Student: The target is a polyketide cyclase/dehydrase and lipid transport protein from Actinomycetes: MSVHLQRSIDIQAPLGFVFEQSNQLDQWPQMIPEYLSVEVIRCEGHKVWFRLTNANEDSWVSWRMFAPPVLAYAERLDPMGPFEFNQITWTYAPTPGGMTIMTWDMFFSLKEEIRVQEQIWAERMAEHVEANQAHMKLWLEARAPVSWSPELLIRAEDHV

The starting minibinder has 63 residues: MSREEEIERLIERMTKRFPEFLGYFFEEGLKAGISREIIMEEKERMVKEFLKILERLREEARR

In silico complex, binder last:
Amino acid sequence: MSVHLQRSIDIQAPLGFVFEQSNQLDQWPQMIPEYLSVEVIRCEGHKVWFRLTNANEDSWVSWRMFAPPVLAYAERLDPMGPFEFNQITWTYAPTPGGMTIMTWDMFFSLKEEIRVQEQIWAERMAEHVEANQAHMKLWLEARAPVSWSPELLIRAEDHV
Amino acid sequence: MSREEEIERLIERMTKRFPEFLGYFFEEGLKAGISREIIMEEKERMVKEFLKILERLREEARR
């Protein structure tokens, strides 16, 4: 038995920018209030291992893989804390106006001893996700490029 | 709906279903007596192949 938690947020910024910036792990403490620090351990192609420390100073390792610009998948490793497994997927889709919908999906199961608490955990995690997404939205929108317009293409032509 | 939009919709549906399958595999694998280490290794392998499939589908959408 597993729990699925999903939250989406509209970000007024181009999809490529949102994907690239939201996956800058070393910038996560600035974008995601829950995260105190991130240490990249190793990279291998489109896969990265990192150590995450949250605001409660709990720390664990995860790996993350990317399919730019649409998907990032992450899995929690040791220490597992309360989880039997904890999977996170971030997906990115365009809006008709050329902006971004970012969706976070969490799939998890708690260790058997505490599994009766899954609903409480899901509620707490949903609150954290909503707050973290809202903060990330503001951070990204404050830094979003305006260079994606057709006018920039015209100015890039070299015929003064 | 355009062909590109149909493929993107397929990608969206697949990305919702695939993590559910991985969670199912983890739980059923443990019940079947497969070690946690093997299950985690196979999940990682399946994720890697799934991401390759998504990249191919996105390339197909742009043709």
């Amino acid at each position: 038995m597993s729990v699925h938690l999903q939250r989406s947020i509209d970000i007024q910024a181009p999809l490529g920018f949102v994907f690239e910036q939201s996956n800058q792990l070393d910038q996560w403490p600035q974008m995601i209030p829950e995260y105190l620090s991130v240490e990249v351990i190793r990279c291998e192609g489109h896969k990265v291992w990192f150590r995450l420390t949250n605001a409660n100073e709990d720390s664990w390792v995860s790996w993350r893989m990317f399919a730019p610009p649409v998907l990032a998948y992450a899995e929690r490793l040791d220490p597992m804390g309360p989880f039997e497994f904890n999977q996170i997927t971030w997906t990115y889709a365009p809006t008709p106006g050329g902006m971004t919908i970012m969706t976070w999906d969490m799939f998890f199961s708690l260790k058997e001893e505490i599994r009766v608490q899954e609903q409480i955990w899901a509620e707490r995690m949903a609150e954290h996700v909503e707050a973290n997404q809202a903060h990330m939205k503001l951070w990204l929108e404050a830094r979003a490029p305006v260079s994606w317009s057709p006018e920039l293409l015209i100015r890039a032509e070299d015929h003064v | 709906m355009s062909r590109e939009e149909e493929i993107e919709r397929l990608i969206e549906r697949m990305t919702k279903r695939f993590p559910e399958f991985l969670g199912y595999f983890f739980e059923e694998g443990l019940k079947a007596g497969i070690s946690r280490e093997i299950i985690m290794e196979e999940k990682e392998r399946m994720v890697k192949e799934f991401l390759k499939i998504l990249e191919r589908l996105r390339e197909e959408a742009r043709r």

Where do they meet?

Tutor: Two binder helices lie across the target's strands and nearby loops. The target offers nonpolar surface at W63, M65, L71, Y73 and F85, alongside charged K47, E75 and E84. All structures and binding outcomes here are computed predictions, not measurements.

Student: The first step is E4R, in the binder's first helix, where E4 has no steady target contact. What happens?

Tutor: Predicted affinity is about the same. R4 makes no steady contact either, so its charge probably matters little here. The parent sequence, our best so far, stays.

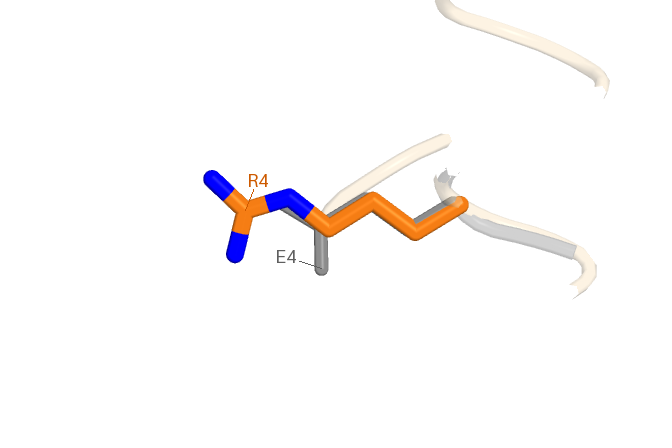
Binder replacement E4R, with no target residue close enough to draw; close-ups show old side chains gray, new ones orange and target residues blue. The close-ups each come from a single predicted structure, whose polar contacts are dashed; some don't hold up in repeat predictions, and the text doesn't count them.

Student: Binder R36, in the second helix, forms a salt bridge with target E84 and a hydrogen bond to its backbone. What about R36D?

Tutor: Predicted affinity is far lower, and the binder has no reliable placement. Aspartate is short and would likely repel E84. R36 stays.

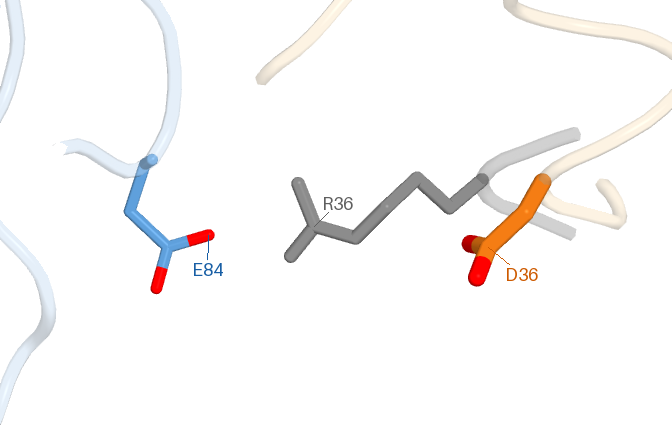
R36D with target E84.

Student: Next is P19F, in the first helix. The proline rests against target F107, and its backbone hydrogen-bonds to target Q87.

Tutor: The modelled interaction gets weaker, so P19 remains. The binding arrangement becomes uncertain; perhaps the bulky ring fits poorly where proline sits.

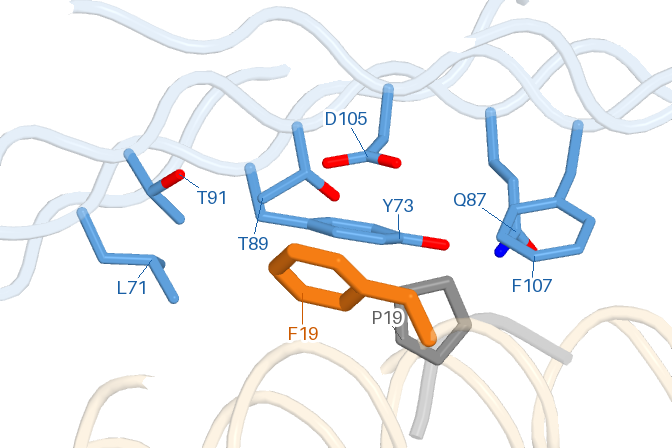
P19F with target residues including Q87, T89 and F107.

Student: Binder E44 touches target W63 and forms a salt bridge with target K47. How does E44D fare?

Tutor: It comes out far behind in the prediction, with no dependable pose, and is dropped. The charge is unchanged, so glutamate's extra reach probably matters.

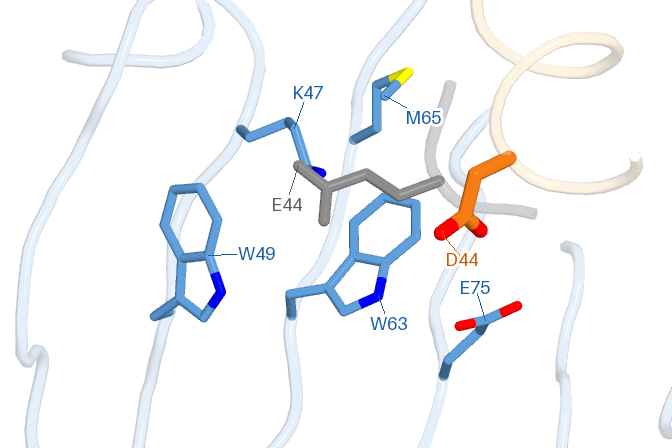
E44D with target residues including K47 and W63.

Student: And V47M? The binder's valine lies against target W63 and Y73.

Tutor: Predicted affinity barely moves. Methionine keeps those neighbors and reaches target M65, but contacts elsewhere are reshuffled, including the loss of binder L51's with target L71. The longer chain seems tolerated without benefit, and V47 stays.

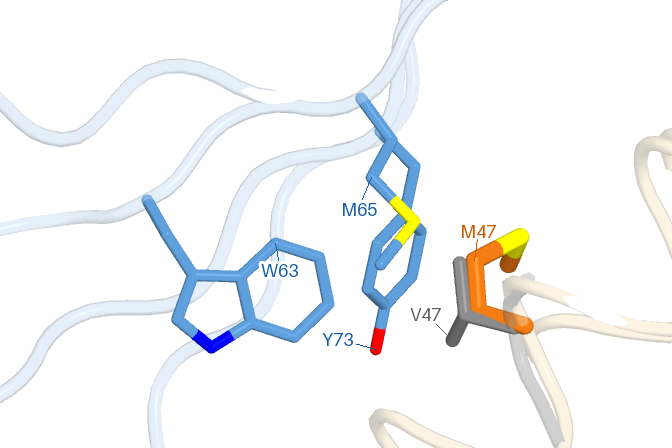
V47M with target W63, M65 and Y73.

Student: Binder M40, in the second helix, packs against target E75. What does M40F do?

Tutor: Predicted affinity increases. Phenylalanine still touches E75 and also meets target F85, so pairing the aromatic rings plausibly buries more nonpolar surface. Elsewhere, binder T15 takes over from F50 in touching target L71. F40 joins the parent sequence.

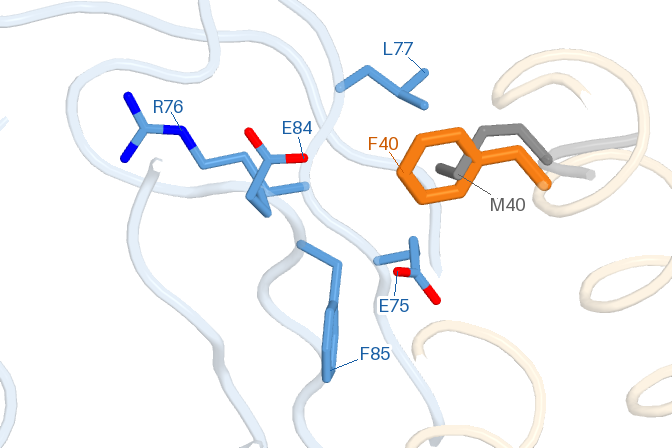
M40F with target residues including E75 and F85.

Student: On that parent, what about F26I? This first-helix ring leans on target E84 and F85.

Tutor: The modelled interaction gets much weaker, and no pose can be trusted. Isoleucine is hydrophobic too, but probably cannot supply the same broad, flat surface. F26 stays.

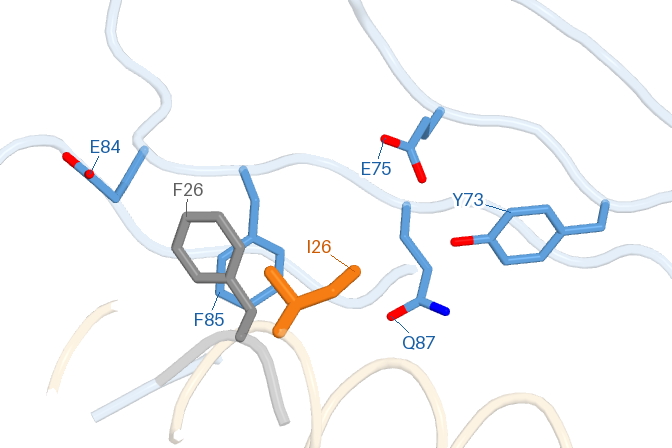
F26I with target residues including E84 and F85.

Student: Binder E27 touches target M1 and S2 and hydrogen-bonds to their backbone. Does E27T change things?

Tutor: It comes out about level in the prediction. Threonine retains only the packing against M1, suggesting that these bonds to a possibly mobile chain end contribute little. The parent keeps E27.

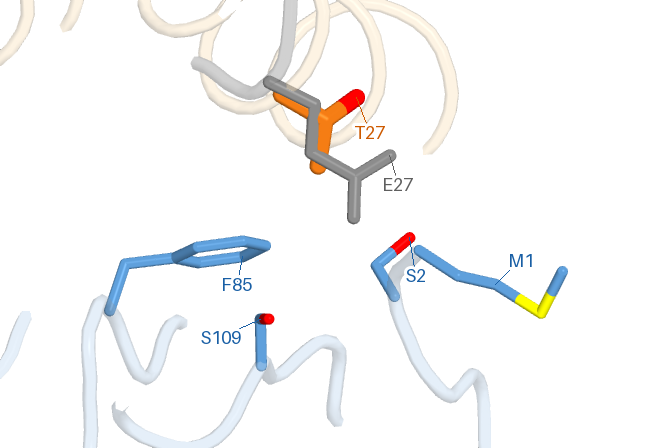
E27T with target residues including M1 and S2.

Student: Now P19G. In this parent, the proline touches target T89 and F107 and has its backbone bond to Q87.

Tutor: Predicted affinity decreases, and P19 is retained. Glycine preserves the hydrogen bond but loses the packing. Since phenylalanine also trails, a compact, rigid ring seems to suit this spot.

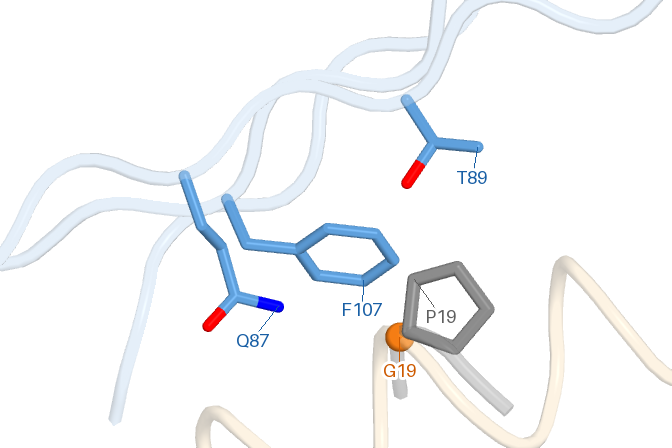
P19G with target Q87, T89 and F107.

Student: Binder L51, in the second helix, sits against target M65, F66 and A67. What about L51V?

Tutor: The modelled interaction gets stronger, and V51 enters the parent sequence. Valine touches the same residues, while binder F50 regains target L71. A smaller side chain may let the helix settle better, though the contacts alone don't establish that.

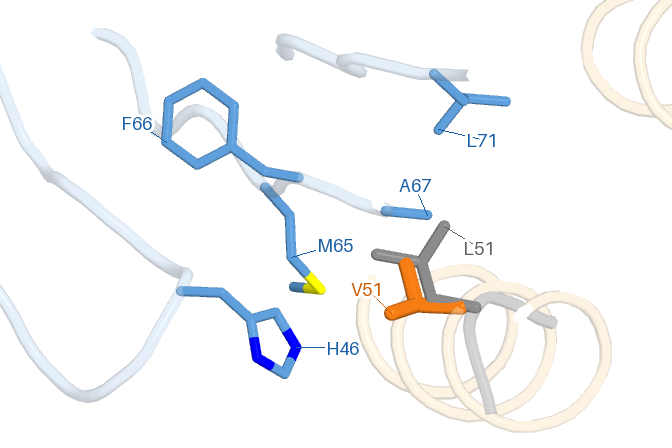
L51V with target residues including M65, F66 and A67.

Student: Binder L22 rests on target Y73 from the first helix. How does L22A compare with the new parent?

Tutor: Predicted affinity is much lower. Alanine has no steady target contact, and the binder adopts a different pose. Leucine's nonpolar bulk against the tyrosine probably helps hold it in place, and L22 stays.

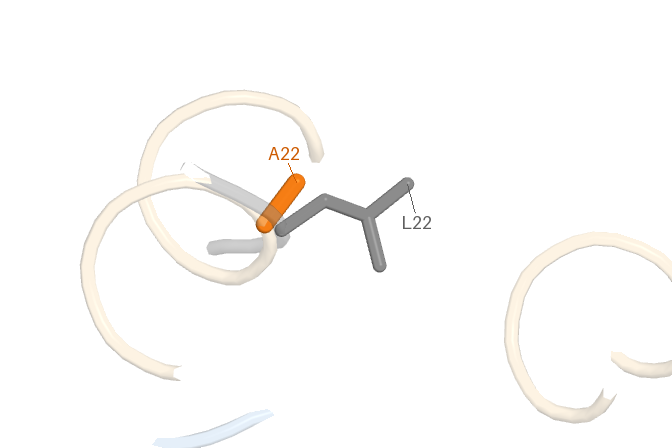
L22A, with no target residue close enough to draw.

Student: What about R36N, at the arginine that pairs with target E84 and bonds to its backbone?

Tutor: It comes out behind in the prediction, so R36 remains. Asparagine hydrogen-bonds to E84 but cannot form the salt bridge. Neutral asparagine costs less than acidic aspartate did in its step, consistent with a preference for positive charge.

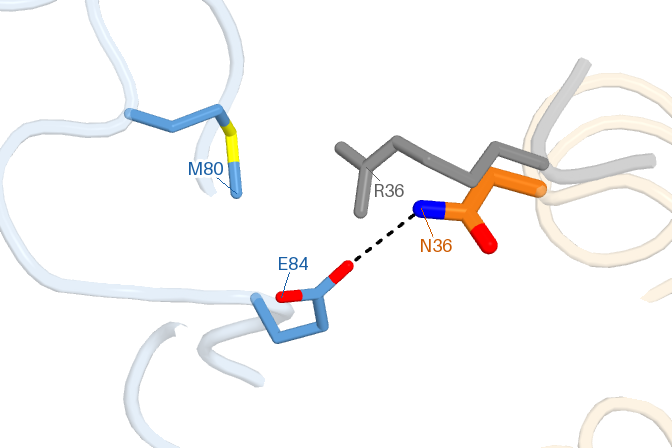
R36N with target M80 and E84.

Student: Then P19K. Here the proline contacts target T89 and D105, still with its backbone bond to Q87.

Tutor: Predicted affinity is lower. Lysine touches target T91 and forms a salt bridge with D105, but the Q87 bond disappears. The binder shifts, and its F26 loses contact with target E84. The new charge pair apparently cannot make up for proline's fit, so P19 stays.

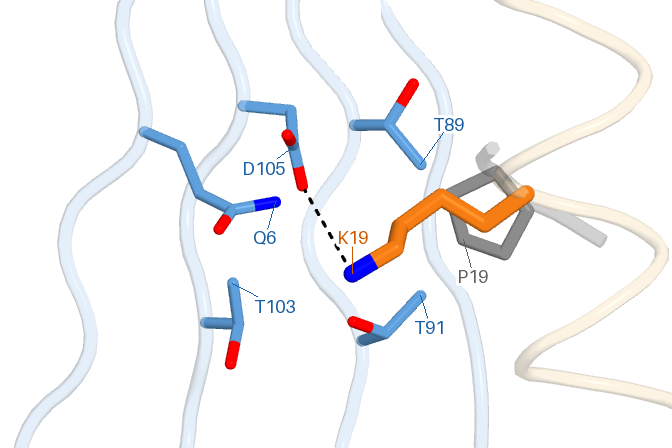
P19K with target residues including T89, T91 and D105.

Student: Binder V51 lies against target M65, F66 and A67. What does V51N do?

Tutor: Predicted affinity decreases sharply. Asparagine holds on to A67 alone, and binder L54 loses its own contact with that residue. A polar amide probably suits this nonpolar patch less than either leucine or valine. V51 remains.

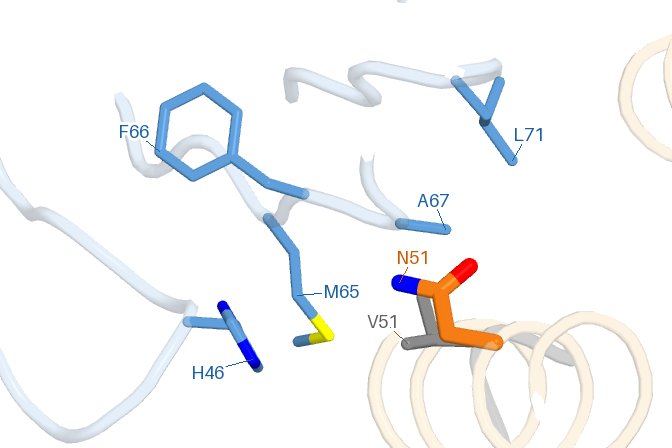
V51N with target residues including M65, F66 and A67.

Student: One turn along the helix, binder E55 only grazes target H46. What about E55I?

Tutor: It comes out ahead in the prediction and becomes the parent sequence. Isoleucine packs against H46, likely offering its ring a better nonpolar surface. The gain comes despite binder E20 losing target F107 and V51 losing target M65.

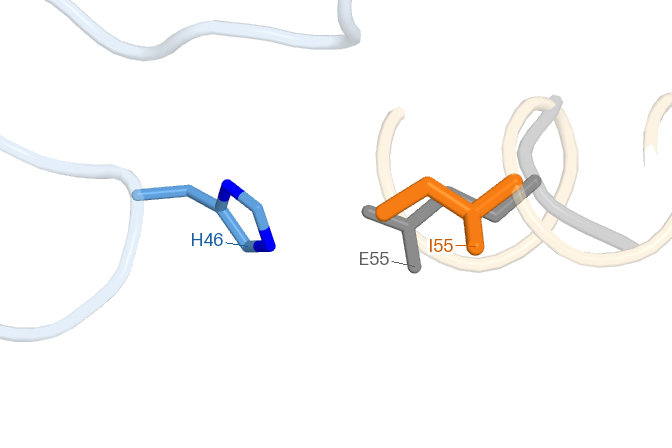
E55I with target H46.

Student: And E4R on this parent, where binder E4 still has no steady target contact?

Tutor: Predicted affinity is again essentially unchanged. Arginine finds no lasting partner on the target, and E4 stays.

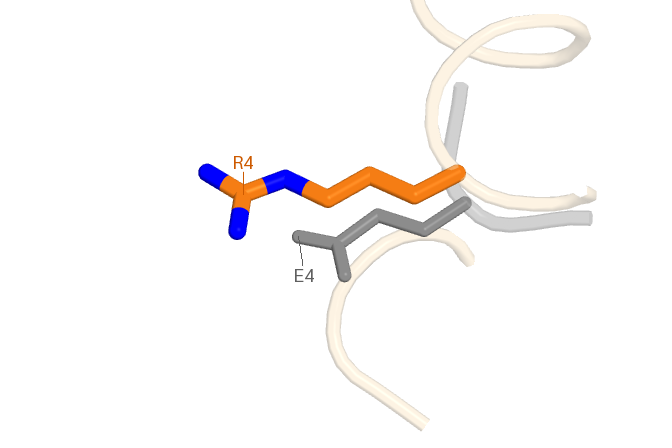
E4R, with no target residue near enough to draw.

Student: Which design is best overall?

Tutor: The one carrying M40F, L51V and E55I: MSREEEIERLIERMTKRFPEFLGYFFEEGLKAGISREIIFEEKERMVKEFVKILIRLREEARR

Its predicted affinity is far higher than the starting design's, and its interface is modelled with confidence.

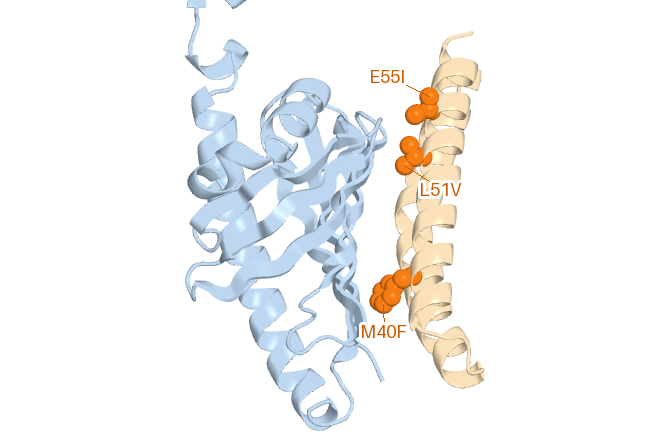
The final complex, with the target pale blue, the binder pale orange and side chains that differ from the start as orange spheres.

Student: So what does this target want from a binder?

Tutor: In the first helix, the predictions favor compact P19 by target Q87 and T89, a sizeable nonpolar L22 on target Y73, and aromatic F26 against target F85. In the second, they favor another ring, F40, beside F85, small hydrophobic V51 by target F66 and A67, and nonpolar I55 on target H46. They also favor long, complementary charges: binder R36 for target E84 and binder E44 for target K47. Binder K43 pairs with target E75, although no step tests it.

Binder positions 4, 27 and 47 tolerate the replacements tried. The predictions argue against swapping out P19, shrinking L22, removing the ring at 26, losing the positive charge at 36, shortening E44, or putting a polar amide at 51.